# Fitting a minibinder to a single-stranded DNA-binding protein

A tryptophan sits on one of our target's strands, just beyond a loop crowded with polar residues. That target is the single-stranded DNA-binding protein of Lactobacillus iners, possibly just one domain of it.

Here is the target: MSLADIVKKIENGEITQNNELPDGKYTTRLTAVAHNVPKGGNLDYLSFKFTVVDGEFKSRTIIMFPSLRETKKDGSPMSERFLANQIMMIKQIGEAVGLDVPNKCFLGDTESDNYHEIETTFNNPEYLGKLVSVKISTTPNKQHPENPWKNYEFEKVEEKADPFQETNNEIEVTEEDLPF

And here is the helical, 93-residue minibinder we started from: GEEEEEEDILSLAKILVDIVQDLLSVVQEAEDKNDKDVVEEKFDKYEKKYKDDEEISEVIQELKPLFNEGIDDLIDRMAEQMYDAEDTLAELE

A model of the two together, with the target as the first chain:
Amino acid sequence: MSLADIVKKIENGEITQNNELPDGKYTTRLTAVAHNVPKGGNLDYLSFKFTVVDGEFKSRTIIMFPSLRETKKDGSPMSERFLANQIMMIKQIGEAVGLDVPNKCFLGDTESDNYHEIETTFNNPEYLGKLVSVKISTTPNKQHPENPWKNYEFEKVEEKADPFQETNNEIEVTEEDLPF
Amino acid sequence: GEEEEEEDILSLAKILVDIVQDLLSVVQEAEDKNDKDVVEEKFDKYEKKYKDDEEISEVIQELKPLFNEGIDDLIDRMAEQMYDAEDTLAELE
């Protein structure tokens, strides 16, 4: 591979120095919430996709995969603390888009029922496509310094009323702004 | 000691979760855009990054051939790897 080939790939976005987003706060939109059903029928999973809307990293995505699985592989109950953290993440994302996540999202008969209820609850133009401030921070990983611990926080974006945009522009999220 | 062993296990589980989640994201977008090269680049990146880590390399080597054999099988196996890593993380939290 020549240097010219490498430079071309960098210019086309095919090679980046680091594919991970650096620590910081990102203004994003919640662009997808999905109950994912693999065709092999093994394990359903839930995803929340955030798309960065401005700055150097515009169009980059952050995807979270909170798990509500109540039983470990060996049949024992999943850790209460682990599940509480997952539920709190989902509720924090909800709060960021103005949604008080109803308890029914967690009271289904199966893990898949819960994911479907969450998908349905968030898949509403009142919430989907709303701005979310996502903070990425890292802490040192003593055992693997090359892969620090990542932490994510989700907050509502404080938007100013903008009287100067009353002519031909509106500050709003529309369904056309949800490319999926 | 026991604390160091638990931190190493937690670190490996977290790394595996991060890798699998990133691959899932890329595979889903590649299906939408019909762009297999992006998936191959991600596998090559992780192969290089973790070449000296026997456990992580083993997972990558298990997953990579499945992309060419069947995308559905790859997705199923990645979901299983995420499941296993989550069990480990849950034990240490």

Nothing was tested at the bench: every structure and every effect on binding came from a model. Each candidate was built on the running best and compared with it. The starting design had no reliable placement on the target, so we could not say what any of its residues touched.

## The surfaces of helices 1 and 4

Let's begin with D84L, which traded an aspartate on the binder's helix 4 for a greasy leucine. For this variant, the interface was predicted to be weaker. Its placement was also uncertain, so no contact explained the loss, and we kept the starting design.

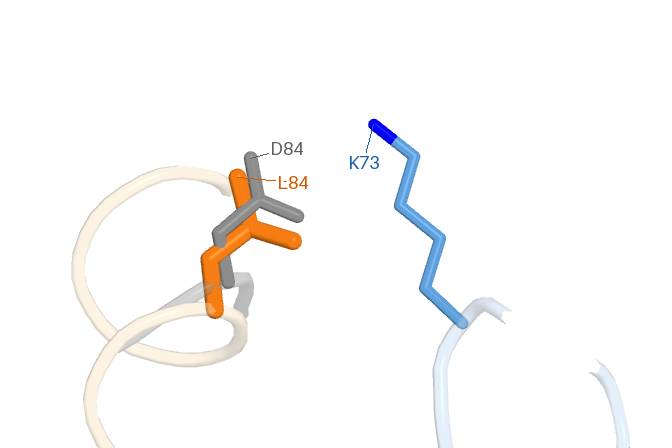
D84L near target K73, with the old side chain in gray, the new one in orange and target residues in blue. In every panel, a dashed line is a polar contact in that particular model; the discussion ignores those that don't recur across predictions.

A79E, on the same helix, replaced a tiny alanine with a long, acidic glutamate. The model suggested that this left the binder less able to bind. Again no dependable pose emerged, though the position may have had little tolerance for bulk or charge.

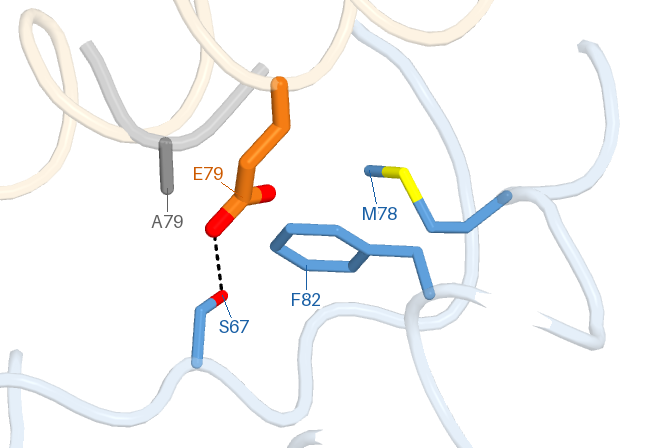
A79E, with the old binder laid onto the new pose, near target S67, M78 and F82.

Over on helix 1, S11D/L24N added a negative charge and exchanged a hydrophobic side chain for an amide. This variant probably bound worse, according to the prediction. With two mutations and no settled position on the target, we could blame neither individually.

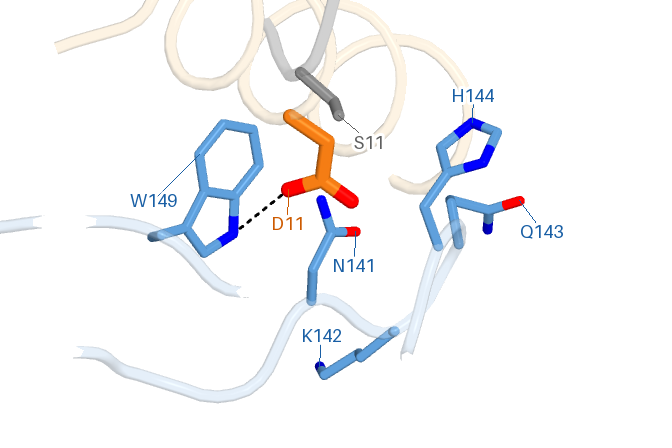
S11D beside target N141, K142, Q143, H144 and W149.

Q28Y put an aromatic ring in place of a flexible glutamine, farther along helix 1. The computed interface was poorer. Tyrosine can pack broadly against a partner, but here the binder still found no convincing seat.

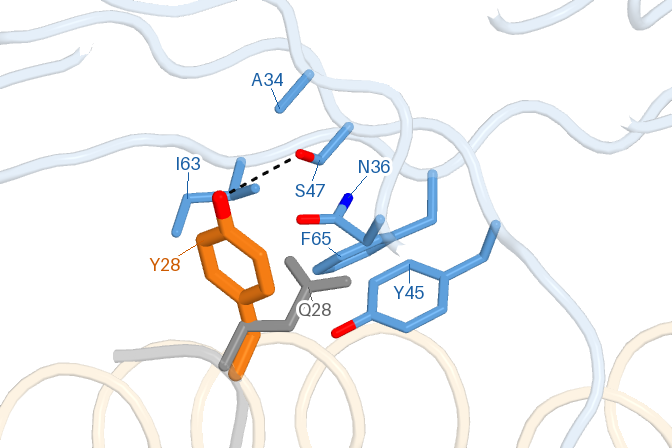
Q28Y, with the old binder laid onto the new pose, near target Y45, I63 and F65.

E4T/I15Q removed a charge near the start of helix 1 and made a hydrophobic position polar. The binder was predicted to be about as able to bind as before. Its new Q15 rested against target W149, while T4 made no lasting contact. That brought no clear gain, so the starting design remained the running best.

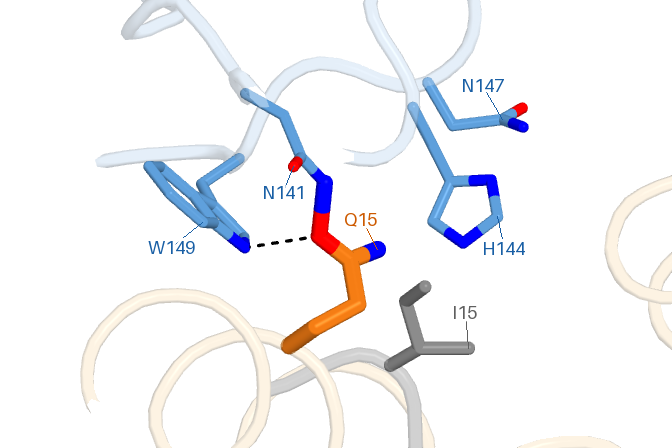
I15Q among target N141, H144, N147 and W149.

Back on helix 4, E80Y exchanged a glutamate for a tyrosine. In the model, this variant probably bound less well. Its placement was too uncertain to tell us whether the lost charge or the added ring mattered.

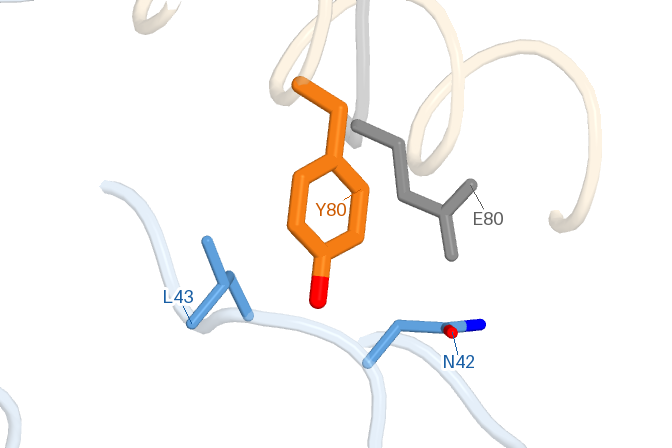
E80Y near target N42 and L43.

L10F/D87Y installed aromatic rings on both helix 1 and helix 4. The interface was expected to be weaker. The extra surface produced no trustworthy pose, and this pair was set aside too.

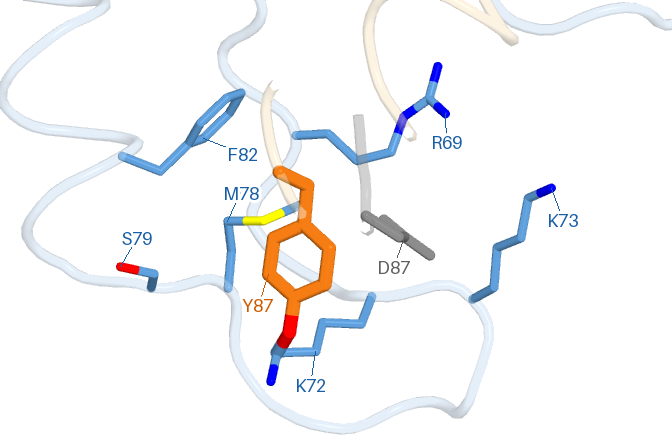
D87Y near target R69, K72, K73, M78, S79 and F82.

S25T/E86Q was subtler, adding a methyl group on helix 1 and turning an acid into an amide on helix 4. The prediction left this binder less able to bind. With its position unresolved, we could not separate the two effects.

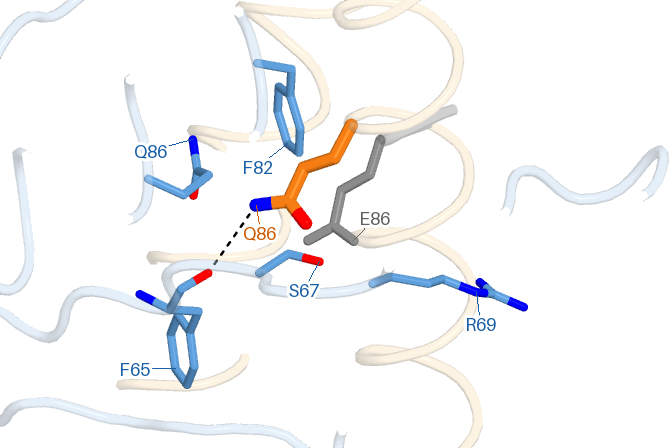
E86Q near target F65, S67, R69, F82 and Q86.

L10A/K42R shortened a leucine on helix 1 and swapped lysine for arginine on helix 2. This variant was predicted to bind far better, and it became the running best. Now we had contacts to read. Binder R42 formed a hydrogen bond with target N18, despite the like charge of target R60 nearby, and binder A10 just grazed target W149. Arginine's broad, hydrogen-bonding tip may have helped, or the smaller alanine may have let helix 1 settle. Neither mutation was tried alone.

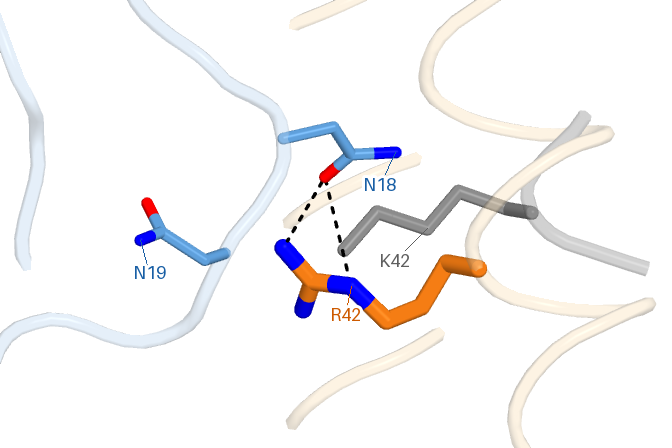
K42R beside target N18 and N19.

## The target's charged loops

Next came E29L/D72E. On helix 1, binder E29 had leaned on target T61 and hydrogen-bonded to it; on helix 4, D72 had made a salt bridge with target K39. The modelled interface was weaker, and the pair was dropped. L29 held no consistent contact, and E72 still touched K39 but lost the bridge. Binder I15, L24 and R42 also lost contacts. Leucine cannot supply a side-chain hydrogen bond, and the longer acid probably sat less well against the lysine.

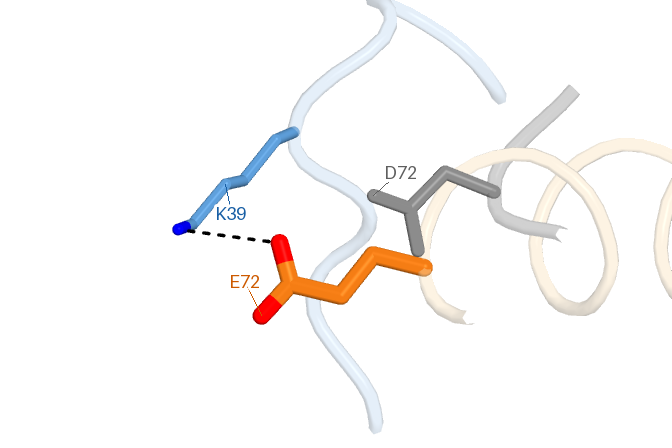
D72E beside target K39.

D87N neutralized a helix 4 aspartate that had formed a salt bridge with target R69, lain against K72 and hydrogen-bonded to the backbone of K73. The model judged this binder far less able to bind, and it no longer had a reliable pose. Asparagine is nearly the same size, so the likely explanation was that this basic loop favored a negative charge.

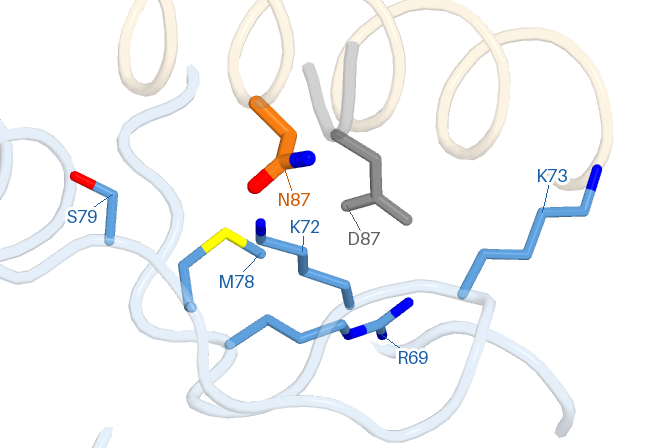
D87N among target R69, K72, K73, M78 and S79.

## Along the target's strands and their edges

L12V/I75L changed two hydrophobic shapes. Binder L12, on helix 1, had rested on target H144, while I75, on helix 4, had nestled against target P38 and Y45. The variant probably bound worse, by the model's estimate. V12 only brushed the histidine, and L75 kept no regular partner. Binder D76 traded its contact with target G40 for a hydrogen bond to the K39 backbone, while binder Q28 and R42 lost their hydrogen bonds. Being hydrophobic was apparently not enough; reach and branching seemed to count.

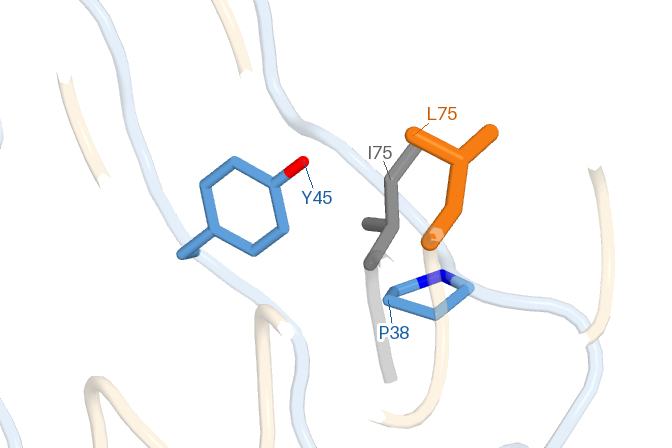
I75L beside target P38 and Y45.

D18N converted an acid to an amide on helix 1, where the aspartate had only skimmed target K150. The predicted interface was far weaker, and the binder's placement became uncertain. So light a contact did not explain so large a loss, and we kept the aspartate.

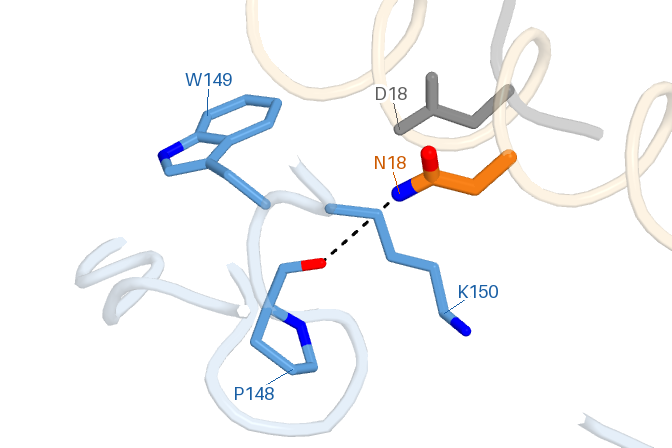
D18N near target P148, W149 and K150.

L24K put a lysine where a helix 1 leucine had sat against target Y45 and F65. This was expected to leave the binder much less able to bind, and no dependable pose survived. Burying a charge against those rings would probably be costly, a reading consistent with the earlier candidate carrying polar L24N.

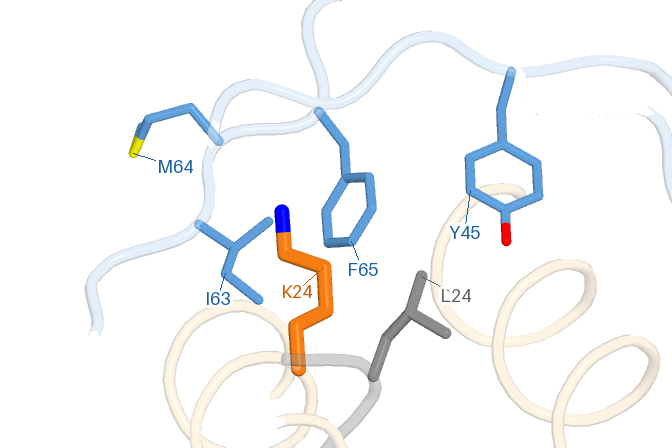
L24K beside target Y45, I63, M64 and F65.

A79D replaced the helix 4 alanine that had been tucked against target Y45. The variant was predicted to bind far worse, again without a settled position. Both acids tried here had now fared poorly, suggesting a snug, nonpolar spot ill suited to a carboxylate.

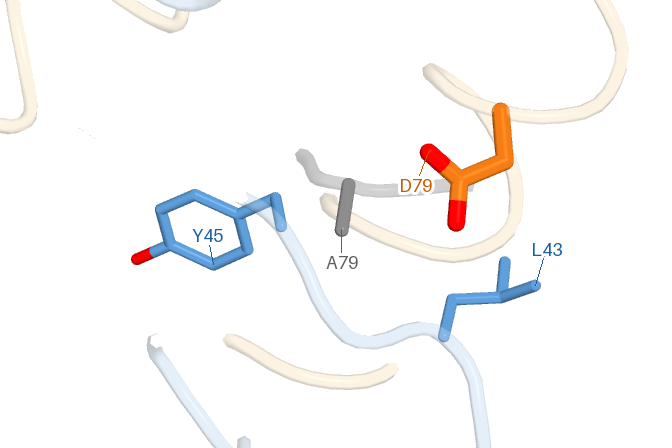
A79D, with the variant laid onto the earlier design's pose, near target L43 and Y45.

S25Y/R42D enlarged a helix 1 serine that had touched target I63 and reversed the charge of the arginine bonded to target N18. The computed interface was weaker. Binder Y25 did pack against target T61 and I63, hydrogen-bonding to the threonine, and binder D84 reached target K73. But D42 had no stable partner, and binder Y50 lost its bond to target N147. The losses may have outweighed the gains, and the running best remained L10A/K42R.

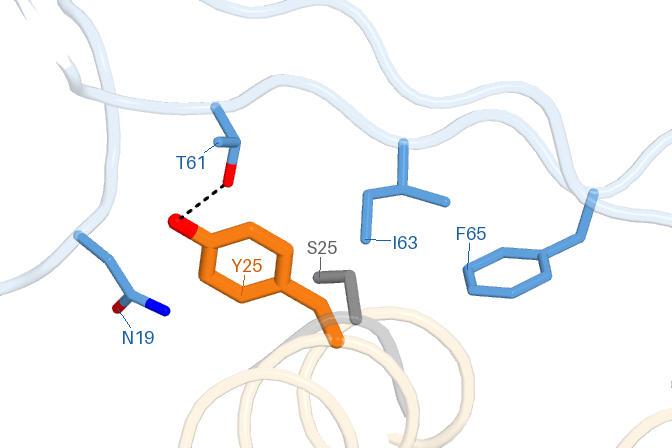
S25Y near target N19, T61, I63 and F65.

## Around the target's phenylalanines

E86Q returned, this time alone and on the L10A/K42R background. Binder E86 had made a salt bridge with target R69 and pressed against target F82. The mutation was predicted to leave the binder far better able to bind, and we carried it forward.

The new glutamine kept the F82 contact and hydrogen-bonded to the target's own Q86. The whole pose shifted: binder D8 gained a hydrogen bond to target Q143, and D18 and Q21 bonded to the backbones of target K150 and I63. Meanwhile binder S11, L24 and D72 stopped packing against target W149, Y45 and K39, respectively. A neutral amide probably sat more comfortably beside the ring. Its earlier poor showing could have reflected either S25T or the different background.

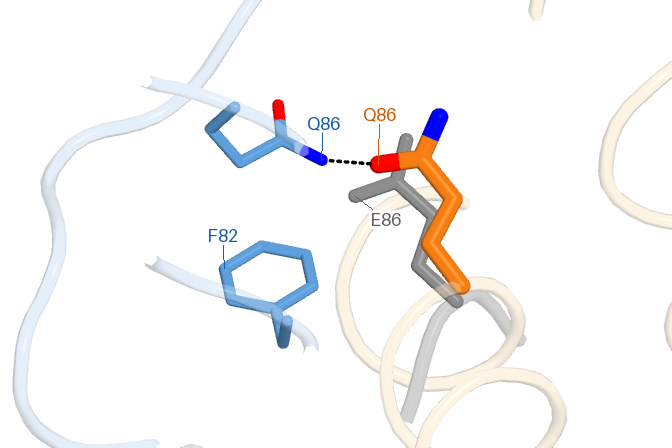
E86Q, with the old binder laid onto the new pose, beside target F82 and Q86.

D18N/Q28V changed two helix 1 residues. Binder D18 now lay against target K150 and bonded to its backbone, while Q28 hydrogen-bonded to target Y45 and touched F65. The model said this variant probably bound better, and it became the running best.

Binder N18 hydrogen-bonded to the backbones of target P148 and K150 and packed against W149. V28 kept the F65 contact without the bond to Y45. Elsewhere, binder E7 took over from D8 at target Q143, S11 and R42 gained packing, and D32 lost its salt bridge to target K49. An amide can both donate and accept hydrogen bonds, which may have suited the backbone in this shifted pose. But D18N alone had fared badly before, and we could not divide the credit among it, Q28V and the new setting.

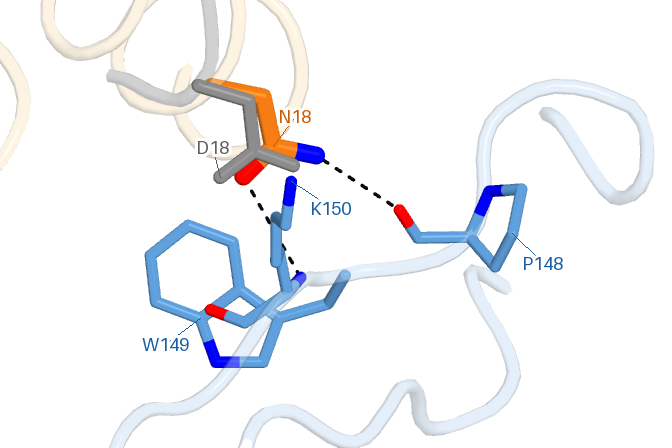
D18N beside target P148, W149 and K150.

## The whole interface

The best design overall carried L10A/D18N/Q28V/K42R/E86Q. It was predicted to bind far better than the start, with a confidently modelled interface.

Here is its sequence: GEEEEEEDIASLAKILVNIVQDLLSVVVEAEDKNDKDVVEERFDKYEKKYKDDEEISEVIQELKPLFNEGIDDLIDRMAEQMYDAQDTLAELE

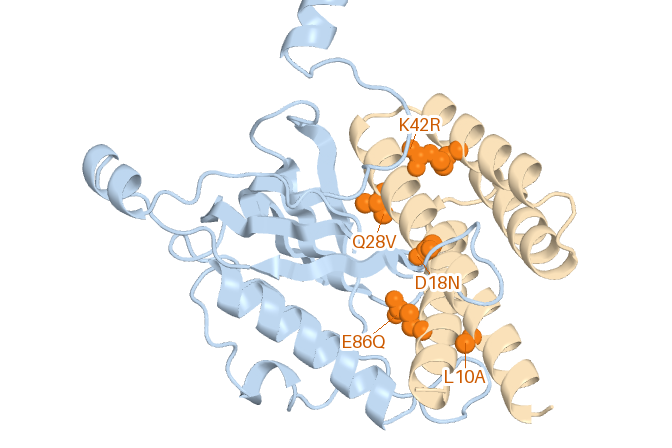
The final complex, with the target in pale blue, the binder in pale orange and side chains that differ from the start as orange spheres.

So what does this target want? The predictions favor nonpolar cover for its aromatic residues: binder L24, V28 and M82 on target F65, I75 on Y45, and V17 and L89 on W149, with Y83 and A90 against F82.

Around that packing, they favor well-placed polar groups. Binder position 87 appears to need an acid facing the basic loop, where it finally paired with target K72, while binder E80 paired with target K73 and E29 with K49. Position 86 favors a neutral amide beside target F82 and Q86. Binder R42 suits target N18, and an asparagine at binder position 18 suits the backbone around W149, though only in the final setting.

The predictions argue against polar or charged side chains at binder position 24, acids at 79 and neutralizing 87. More tentatively, since these came in pairs, they discourage reshaping I75, lengthening D72 or making position 42 acidic. Added aromatic bulk never gave a predicted gain, and any mutation here is best judged in the pose and sequence that surround it.